Designing an antibody Fv against peptidase inhibitor I78 from Brevundimonas

Target sequence: MNPTADLCRAGEMQWLVGKPKTEIPVPVDVVSRRVTCTTCPVTEDYSPTRLNIFFNEQTSVVEQVRCG

Starting Fv, with heavy (H:) and light (L:) chains each numbered sequentially: VH: EVQLVQSGAEVKKPGESLKISCKGSGYTFRYATVGWVRQMPGKGLEWMGMIKIGRSKTRYSPSFQGQVTISADKSITTAYLQWSSLKASDTAMYYCARAFDVDGVVALDPWGQGTLVTVSS VL: DIVMTQTPLSSPVTLGQPASISCRSSQSLLNSEGNNYLSWLQQRPGQPPRLLIYKASDRFSGVPDRFSGSGAGTDFTLKISRVEAEDVGVYYCMQGSAKLITFGGGTKVEIK

Modelled complex:
């Protein structure tokens, strides 16, 4: 078993970095997900199974994909 | 630019099987979510369901659950819509569309060109 | 299920004049992020649909600014400020969430 922290499968979604936010696919498989801008307020809780996708508010380009 | 190309028009008889395809451009389309939409002649749009291609995970409209099969082959970035036994009432234009989700809002773009399926005796 | 009701069914308009299309949902389309999950599609004769507006009022890339969307909750409007010949077609509202997608019945825009 790989002792990975990628419980939200962020690795599968790294291709989104550099893409417009309109390329973010609908989550047909049931996952916890948050999509918001890089400077927008977010809750301070941590959820290892929640996929976060952060886009630049001005450019609408995805900048970061991570669990949390 | 993502483009969706669908298989060609079909003329079939009742009781025959059929599988139509929707191929997306680009390697990253293997991670896309694709929906299927029916438009019967002279009628509006009806949602059939969608598939996350890379996971082959489907969600059907209740009206179409058990009526059709939605599947995918991520290696060729293709989604499929399939009938085991066609009926004359399946005569329609069938569109595929990429489904994207921003801020909890799902929208459909781009759309394939459509596949006309005609089922007649 | 969310029912989407469009009015009118047909909207004959004079070239250069405005058109207005209404869409009403059976329940609020405001999600927990504060966004209305309402889109507008255009289907020109013989063509596939194309996205015009999403999030009730956000114009999609490449859509002319004569198209505008407004409304919230259960009542939404698509406006064409000056109808052109290329705007002939059927317009659909659509609600969409990860769980379910539903279309309105469509509104035909035609030149009189």

All structures and binding outcomes described here were computed by a model, and none was measured.

Round 1 introduced H:p.Lys52Asn in CDR-H2, where the lysine lay against the target's Val28 and formed a salt bridge with its Asp29. Predicted affinity rose, and the variant became the current lead. The asparagine hydrogen-bonded to the backbone of target Val26 and rested against Pro27 and Val28. A short polar side chain probably suited the backbone of this loop well enough to outweigh the loss of the salt bridge and of contacts made by H:Thr33 and H:Ala99.

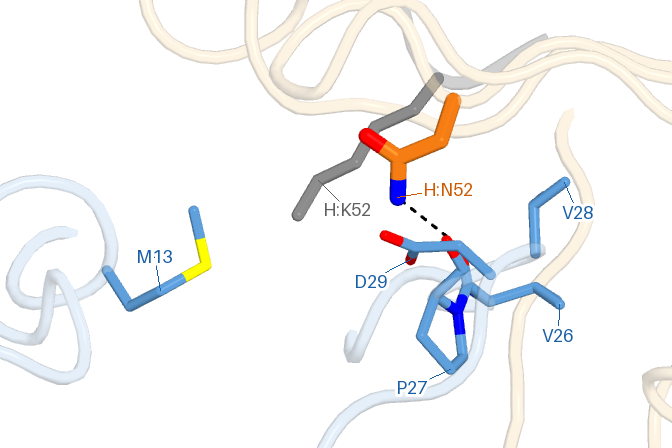
H:p.Lys52Asn, with the old side chain gray, the new one orange, and target Met13 and Val26 to Asp29 blue. Only one of the repeated predictions is pictured each time, with dashes for its possible hydrogen bonds; only those that persist from model to model count as bonds in the text.

Round 2 combined H:p.Arg59Val + H:p.Phe100Leu + L:p.Ala98Leu, in CDR-H2, CDR-H3 and CDR-L3. On the target, the arginine had hydrogen-bonded to the Val28 backbone, the phenylalanine had touched Thr22, and the alanine had only grazed Val26. The set was computed to be favorable and was carried forward. H:Val59 now met target Val28, H:Leu100 met Glu23, and L:Leu98 reached Val26 and Arg33, while H:Ala99 regained its backbone hydrogen bond with Val26. Better nonpolar cover of the target's valines may have helped, but this round could not divide the credit.

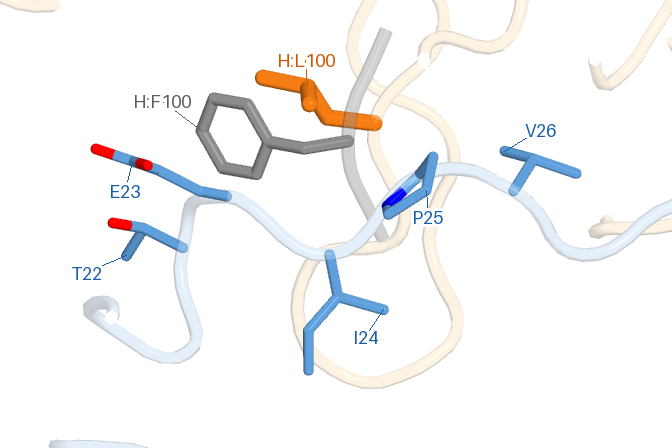
H:p.Phe100Leu beside target Thr22 to Val26.

Round 3 tested H:p.Val34Ile + L:p.Glu33Asp + L:p.Ile101Pro, in CDR-H1, CDR-L1 and CDR-L3. Of the old residues, only L:Glu33 engaged the target steadily, through a salt bridge with Arg33. Predicted affinity fell, and the set was dropped. The aspartate, perhaps too short, made no such bridge, and H:Asn52 lost its hydrogen bond to target Val26. Any of the three mutations could have contributed.

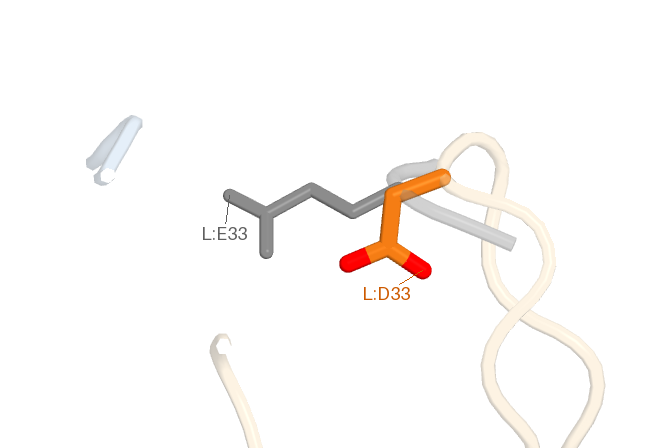
L:p.Glu33Asp, with the old binder laid onto the new pose and no target residue near enough to draw.

Round 4 took L:p.Ile101Pro alone, replacing an isoleucine that had no stable contact with the target. Predicted affinity was lower than the current lead's. The proline made no contact either, yet the bonds from H:Asn52 to target Val26 and from L:Glu33 to target Arg33 disappeared. Proline restricts the backbone, so in this sequence it may have shifted neighboring loops.

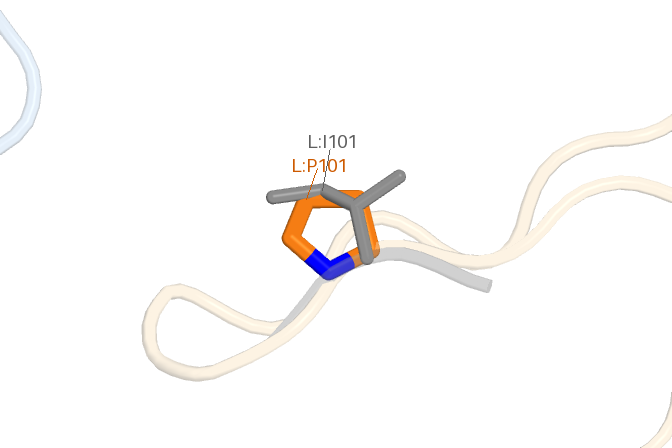
L:p.Ile101Pro, with no target residue close enough to show.

Round 5 brought together H:p.Ala32Ser + L:p.Asp58Asn + L:p.Ile101Pro. The CDR-H1 alanine brushed target Pro25, while the CDR-L2 aspartate and the isoleucine had no steady partner. Predicted affinity was about unchanged, and the current lead stayed. The serine likewise brushed Pro25, and the other new residues did not engage the target. The accompanying mutations may have offset the proline's cost, although the contacts did not show how.

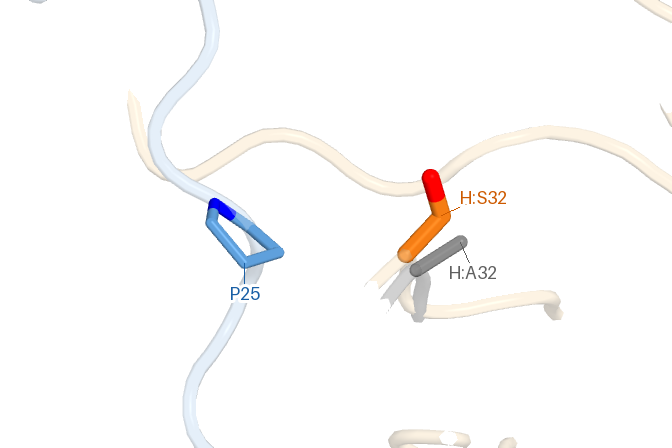
H:p.Ala32Ser next to target Pro25.

Round 6 placed L:p.Ser97Asp in CDR-L3, at a serine with no lasting target contact. Predicted affinity held roughly level, and the mutation was not kept. No contacts changed, which suggested that the added charge sat too far from the target to matter.

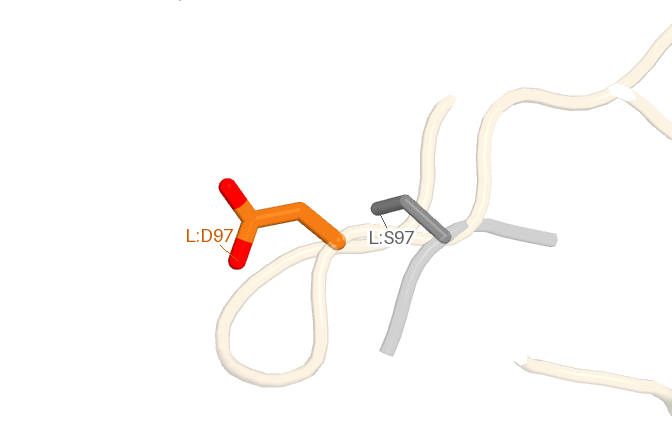
L:p.Ser97Asp, with no target residue within drawing range.

Round 7 made L:p.Leu98Tyr, where the leucine lay against target Val26 and Arg33. Predicted affinity decreased. The tyrosine still touched Arg33 and added a hydrogen bond to it, but gave up Val26. Aliphatic contact with that valine was apparently worth more than the new polar bond.

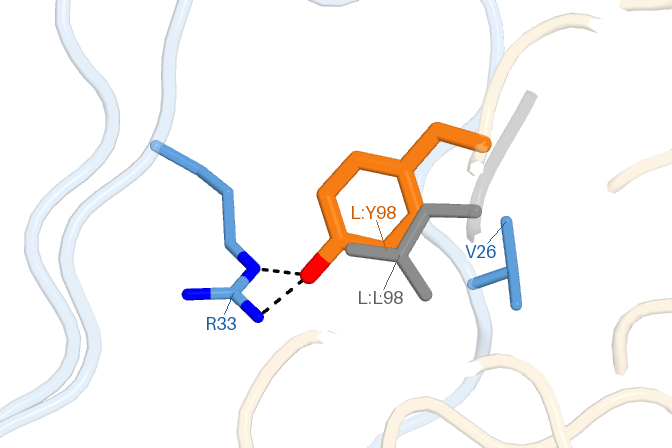
L:p.Leu98Tyr with target Val26 and Arg33.

Round 8 tried H:p.Val106Ile in CDR-H3, at a valine that touched target Val26. Predicted affinity remained about the same, so the valine stayed. Isoleucine preserved the contact, and its extra carbon seemed to be tolerated without adding anything useful.

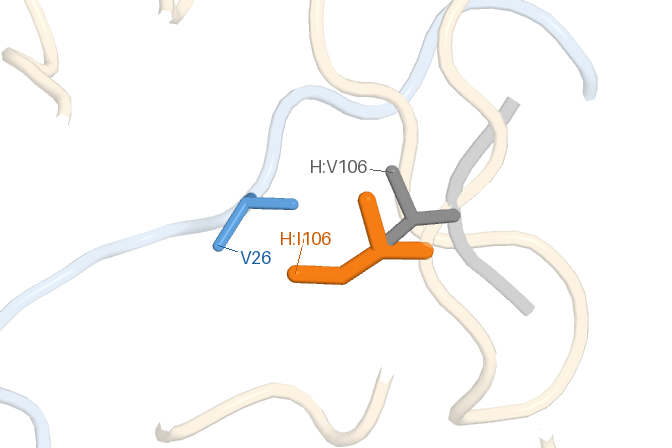
H:p.Val106Ile beside target Val26.

Round 9 introduced H:p.Asp101Val, also in CDR-H3. The aspartate shared a backbone-to-backbone hydrogen bond with target Ile24, lay against Ile24 and Val26, and formed a salt bridge with Arg33. Predicted affinity fell sharply. The variant could not be placed reliably on the target, so its contacts were unknown. Valine cannot pair with arginine's charge, which was one plausible cause.

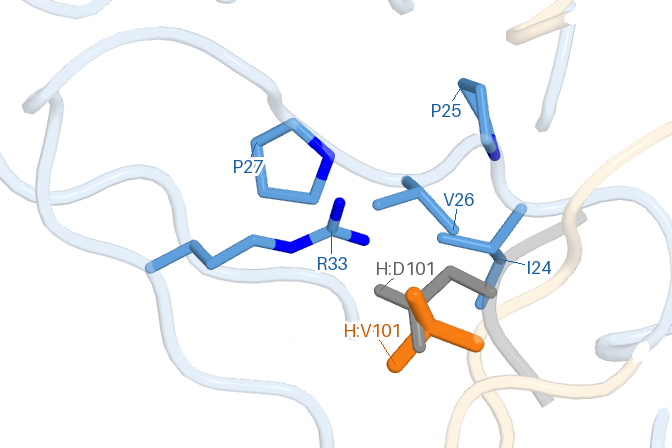
H:p.Asp101Val with target Ile24 to Pro27 and Arg33.

Round 10 applied H:p.Leu100Phe, restoring the starting residue where leucine touched target Glu23. The reversal was computed to be unfavorable. The ring returned to target Thr22, and despite some new contacts nearby, H:Ala99 lost its backbone hydrogen bond with Val26 and H:Asp101 no longer nestled against Ile24. This isolated leucine as a useful part of round 2, possibly because it let CDR-H3 lie closely along the target's backbone.

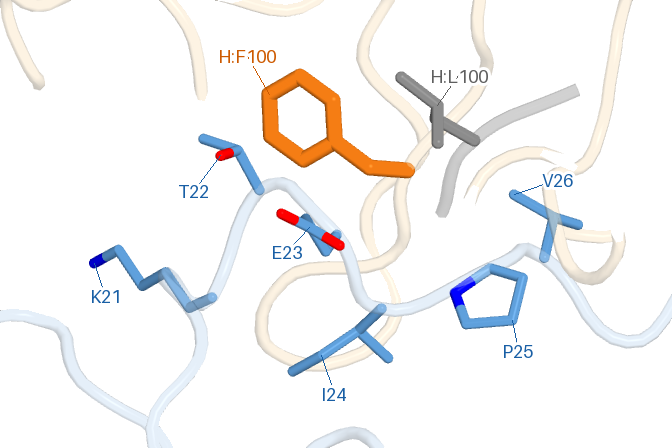
H:p.Leu100Phe alongside target Lys21 to Val26.

Round 11 tested H:p.Asp101Gln, replacing the partner of target Ile24, Val26 and Arg33 with a neutral amide. Predicted affinity was far lower, and no trustworthy binding arrangement emerged. Polarity alone was apparently no substitute for a short, negatively charged side chain.

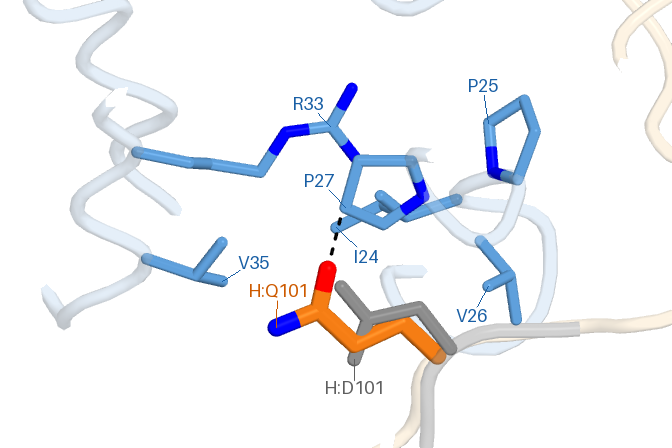
H:p.Asp101Gln with target Ile24 to Pro27, Arg33 and Val35.

Round 12 made H:p.Leu100Ser, at the leucine resting on target Glu23. Predicted affinity decreased. The serine hydrogen-bonded to the backbone of target Thr22, but H:Asp101 lost its close fit against Ile24 and L:Glu33 lost its bridge to Arg33. With both a small polar residue and a large aromatic one disfavored, a medium aliphatic side chain seemed to seat the loop best.

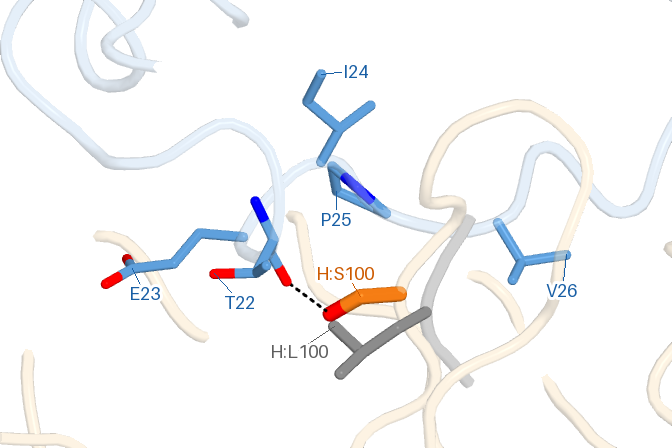
H:p.Leu100Ser near target Thr22 to Val26.

Round 13 tried H:p.Asp101Trp, putting an aromatic ring where the aspartate had bridged to target Arg33. The mutation was computed to be strongly unfavorable. Tryptophan kept the backbone hydrogen bond with target Ile24 and touched Val26 and Pro27, but the salt bridge was gone, as were the L:Glu33 bridge and the H:Asn52 hydrogen bond. Extra nonpolar surface evidently could not replace charge pairing, and its bulk may have disturbed its neighbors.

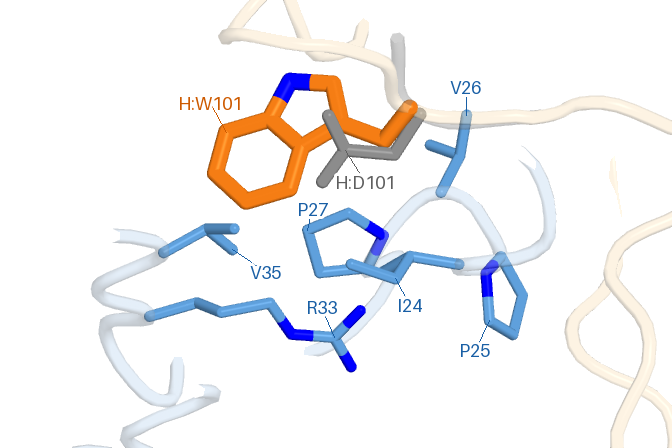
H:p.Asp101Trp among target Ile24 to Pro27, Arg33 and Val35.

Round 14 placed H:p.Ala107Arg in CDR-H3, at an alanine without a steady target contact. Predicted affinity increased, and this variant became the current lead. The arginine had no steady contact either, and H:Ala99 lost some contact with target Val26, so the contacts did not explain the gain. An effect on loop shape or longer-range electrostatics was possible.

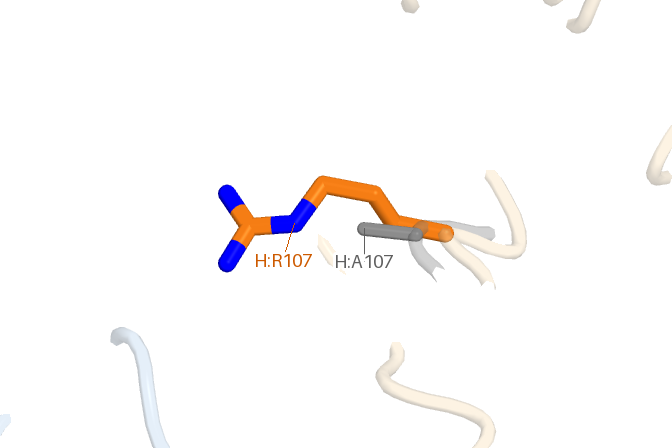
H:p.Ala107Arg, with no target residue near enough to appear.

Round 15 combined H:p.Thr28Glu + H:p.Asn52Trp + H:p.Asp101Glu. On the target, the CDR-H1 threonine had skimmed Lys19, the asparagine had bonded to the Val26 backbone, and the aspartate had engaged Ile24, Val26 and Arg33. Predicted affinity fell steeply. H:Glu28 gained a salt bridge with target Lys19 and contact with Trp15. H:Trp52 touched target Met13, Pro27 and Val28 but lacked the hydrogen bond, and nearby H:Arg55 lost its bond to the Pro27 backbone. H:Glu101 kept the Arg33 bridge and the Ile24 backbone bond but fitted less closely against Ile24. Bulk at H:52 or length at H:101 may have spoiled the fit, though neither was tested alone.

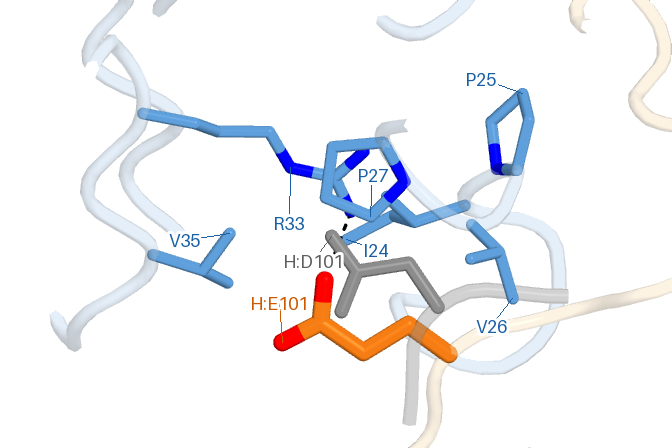
H:p.Asp101Glu with target Ile24 to Pro27, Arg33 and Val35.

Round 16 introduced H:p.Thr33Ile in CDR-H1, where the threonine touched target Val26 and hydrogen-bonded to its backbone. Predicted affinity was much lower, and the modelled complex was too uncertain to interpret. Isoleucine is branched like threonine but is larger and has no hydroxyl, so it probably removed the hydrogen bond and may have crowded the site.

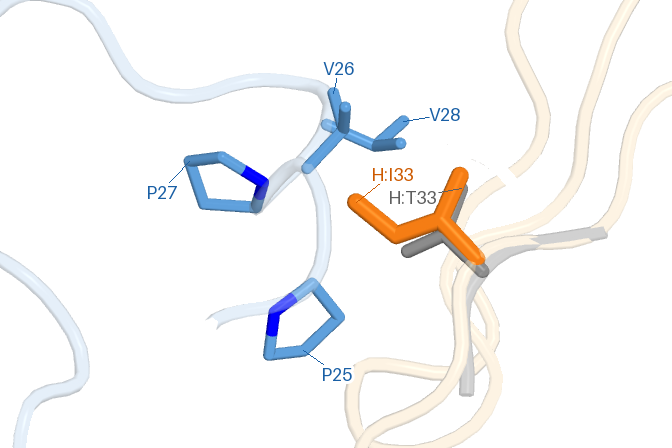
H:p.Thr33Ile, with the variant laid onto the earlier design's pose beside target Pro25 to Val28.

The best design overall came from round 14 and carried H:p.Lys52Asn + H:p.Arg59Val + H:p.Phe100Leu + H:p.Ala107Arg + L:p.Ala98Leu. Its predicted affinity was far higher than that of the starting Fv, and its interface was modelled with moderate confidence.

Final sequence: VH: EVQLVQSGAEVKKPGESLKISCKGSGYTFRYATVGWVRQMPGKGLEWMGMINIGRSKTVYSPSFQGQVTISADKSITTAYLQWSSLKASDTAMYYCARALDVDGVVRLDPWGQGTLVTVSS VL: DIVMTQTPLSSPVTLGQPASISCRSSQSLLNSEGNNYLSWLQQRPGQPPRLLIYKASDRFSGVPDRFSGSGAGTDFTLKISRVEAEDVGVYYCMQGSLKLITFGGGTKVEIK

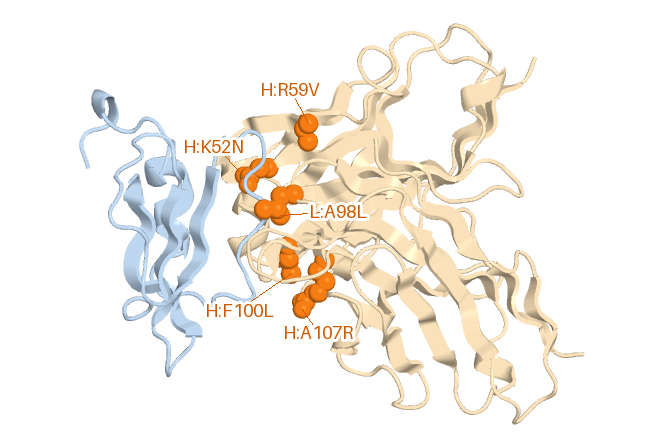
The whole final complex, with the target pale blue, the binder pale orange, and side chains that differ from the start as orange spheres.

Taken together, the predictions favored a binder that followed the backbone of the target loop from Ile24 to Val28. H:Thr33 and H:Asn52 offered short polar side chains to the Val26 backbone, while H:Ala99 and H:Asp101 paired their own backbones with Val26 and Ile24. Target Arg33 was met by the acidic H:Asp101 and L:Glu33, and every variant that replaced H:Asp101 or H:Thr33 had far lower predicted affinity.

Around these bonds, the favored designs used moderately sized nonpolar side chains: H:Met50, H:Val59, H:Val106 and L:Leu98 over target Val26 and Val28, and H:Leu100 beside Glu23. Arginine was preferred to alanine at H:107 for reasons that remained unclear. The predictions argued against aromatic replacements at H:100, H:101 and L:98, against proline at L:101 on its own, and against trading a close nonpolar fit for an isolated new hydrogen bond.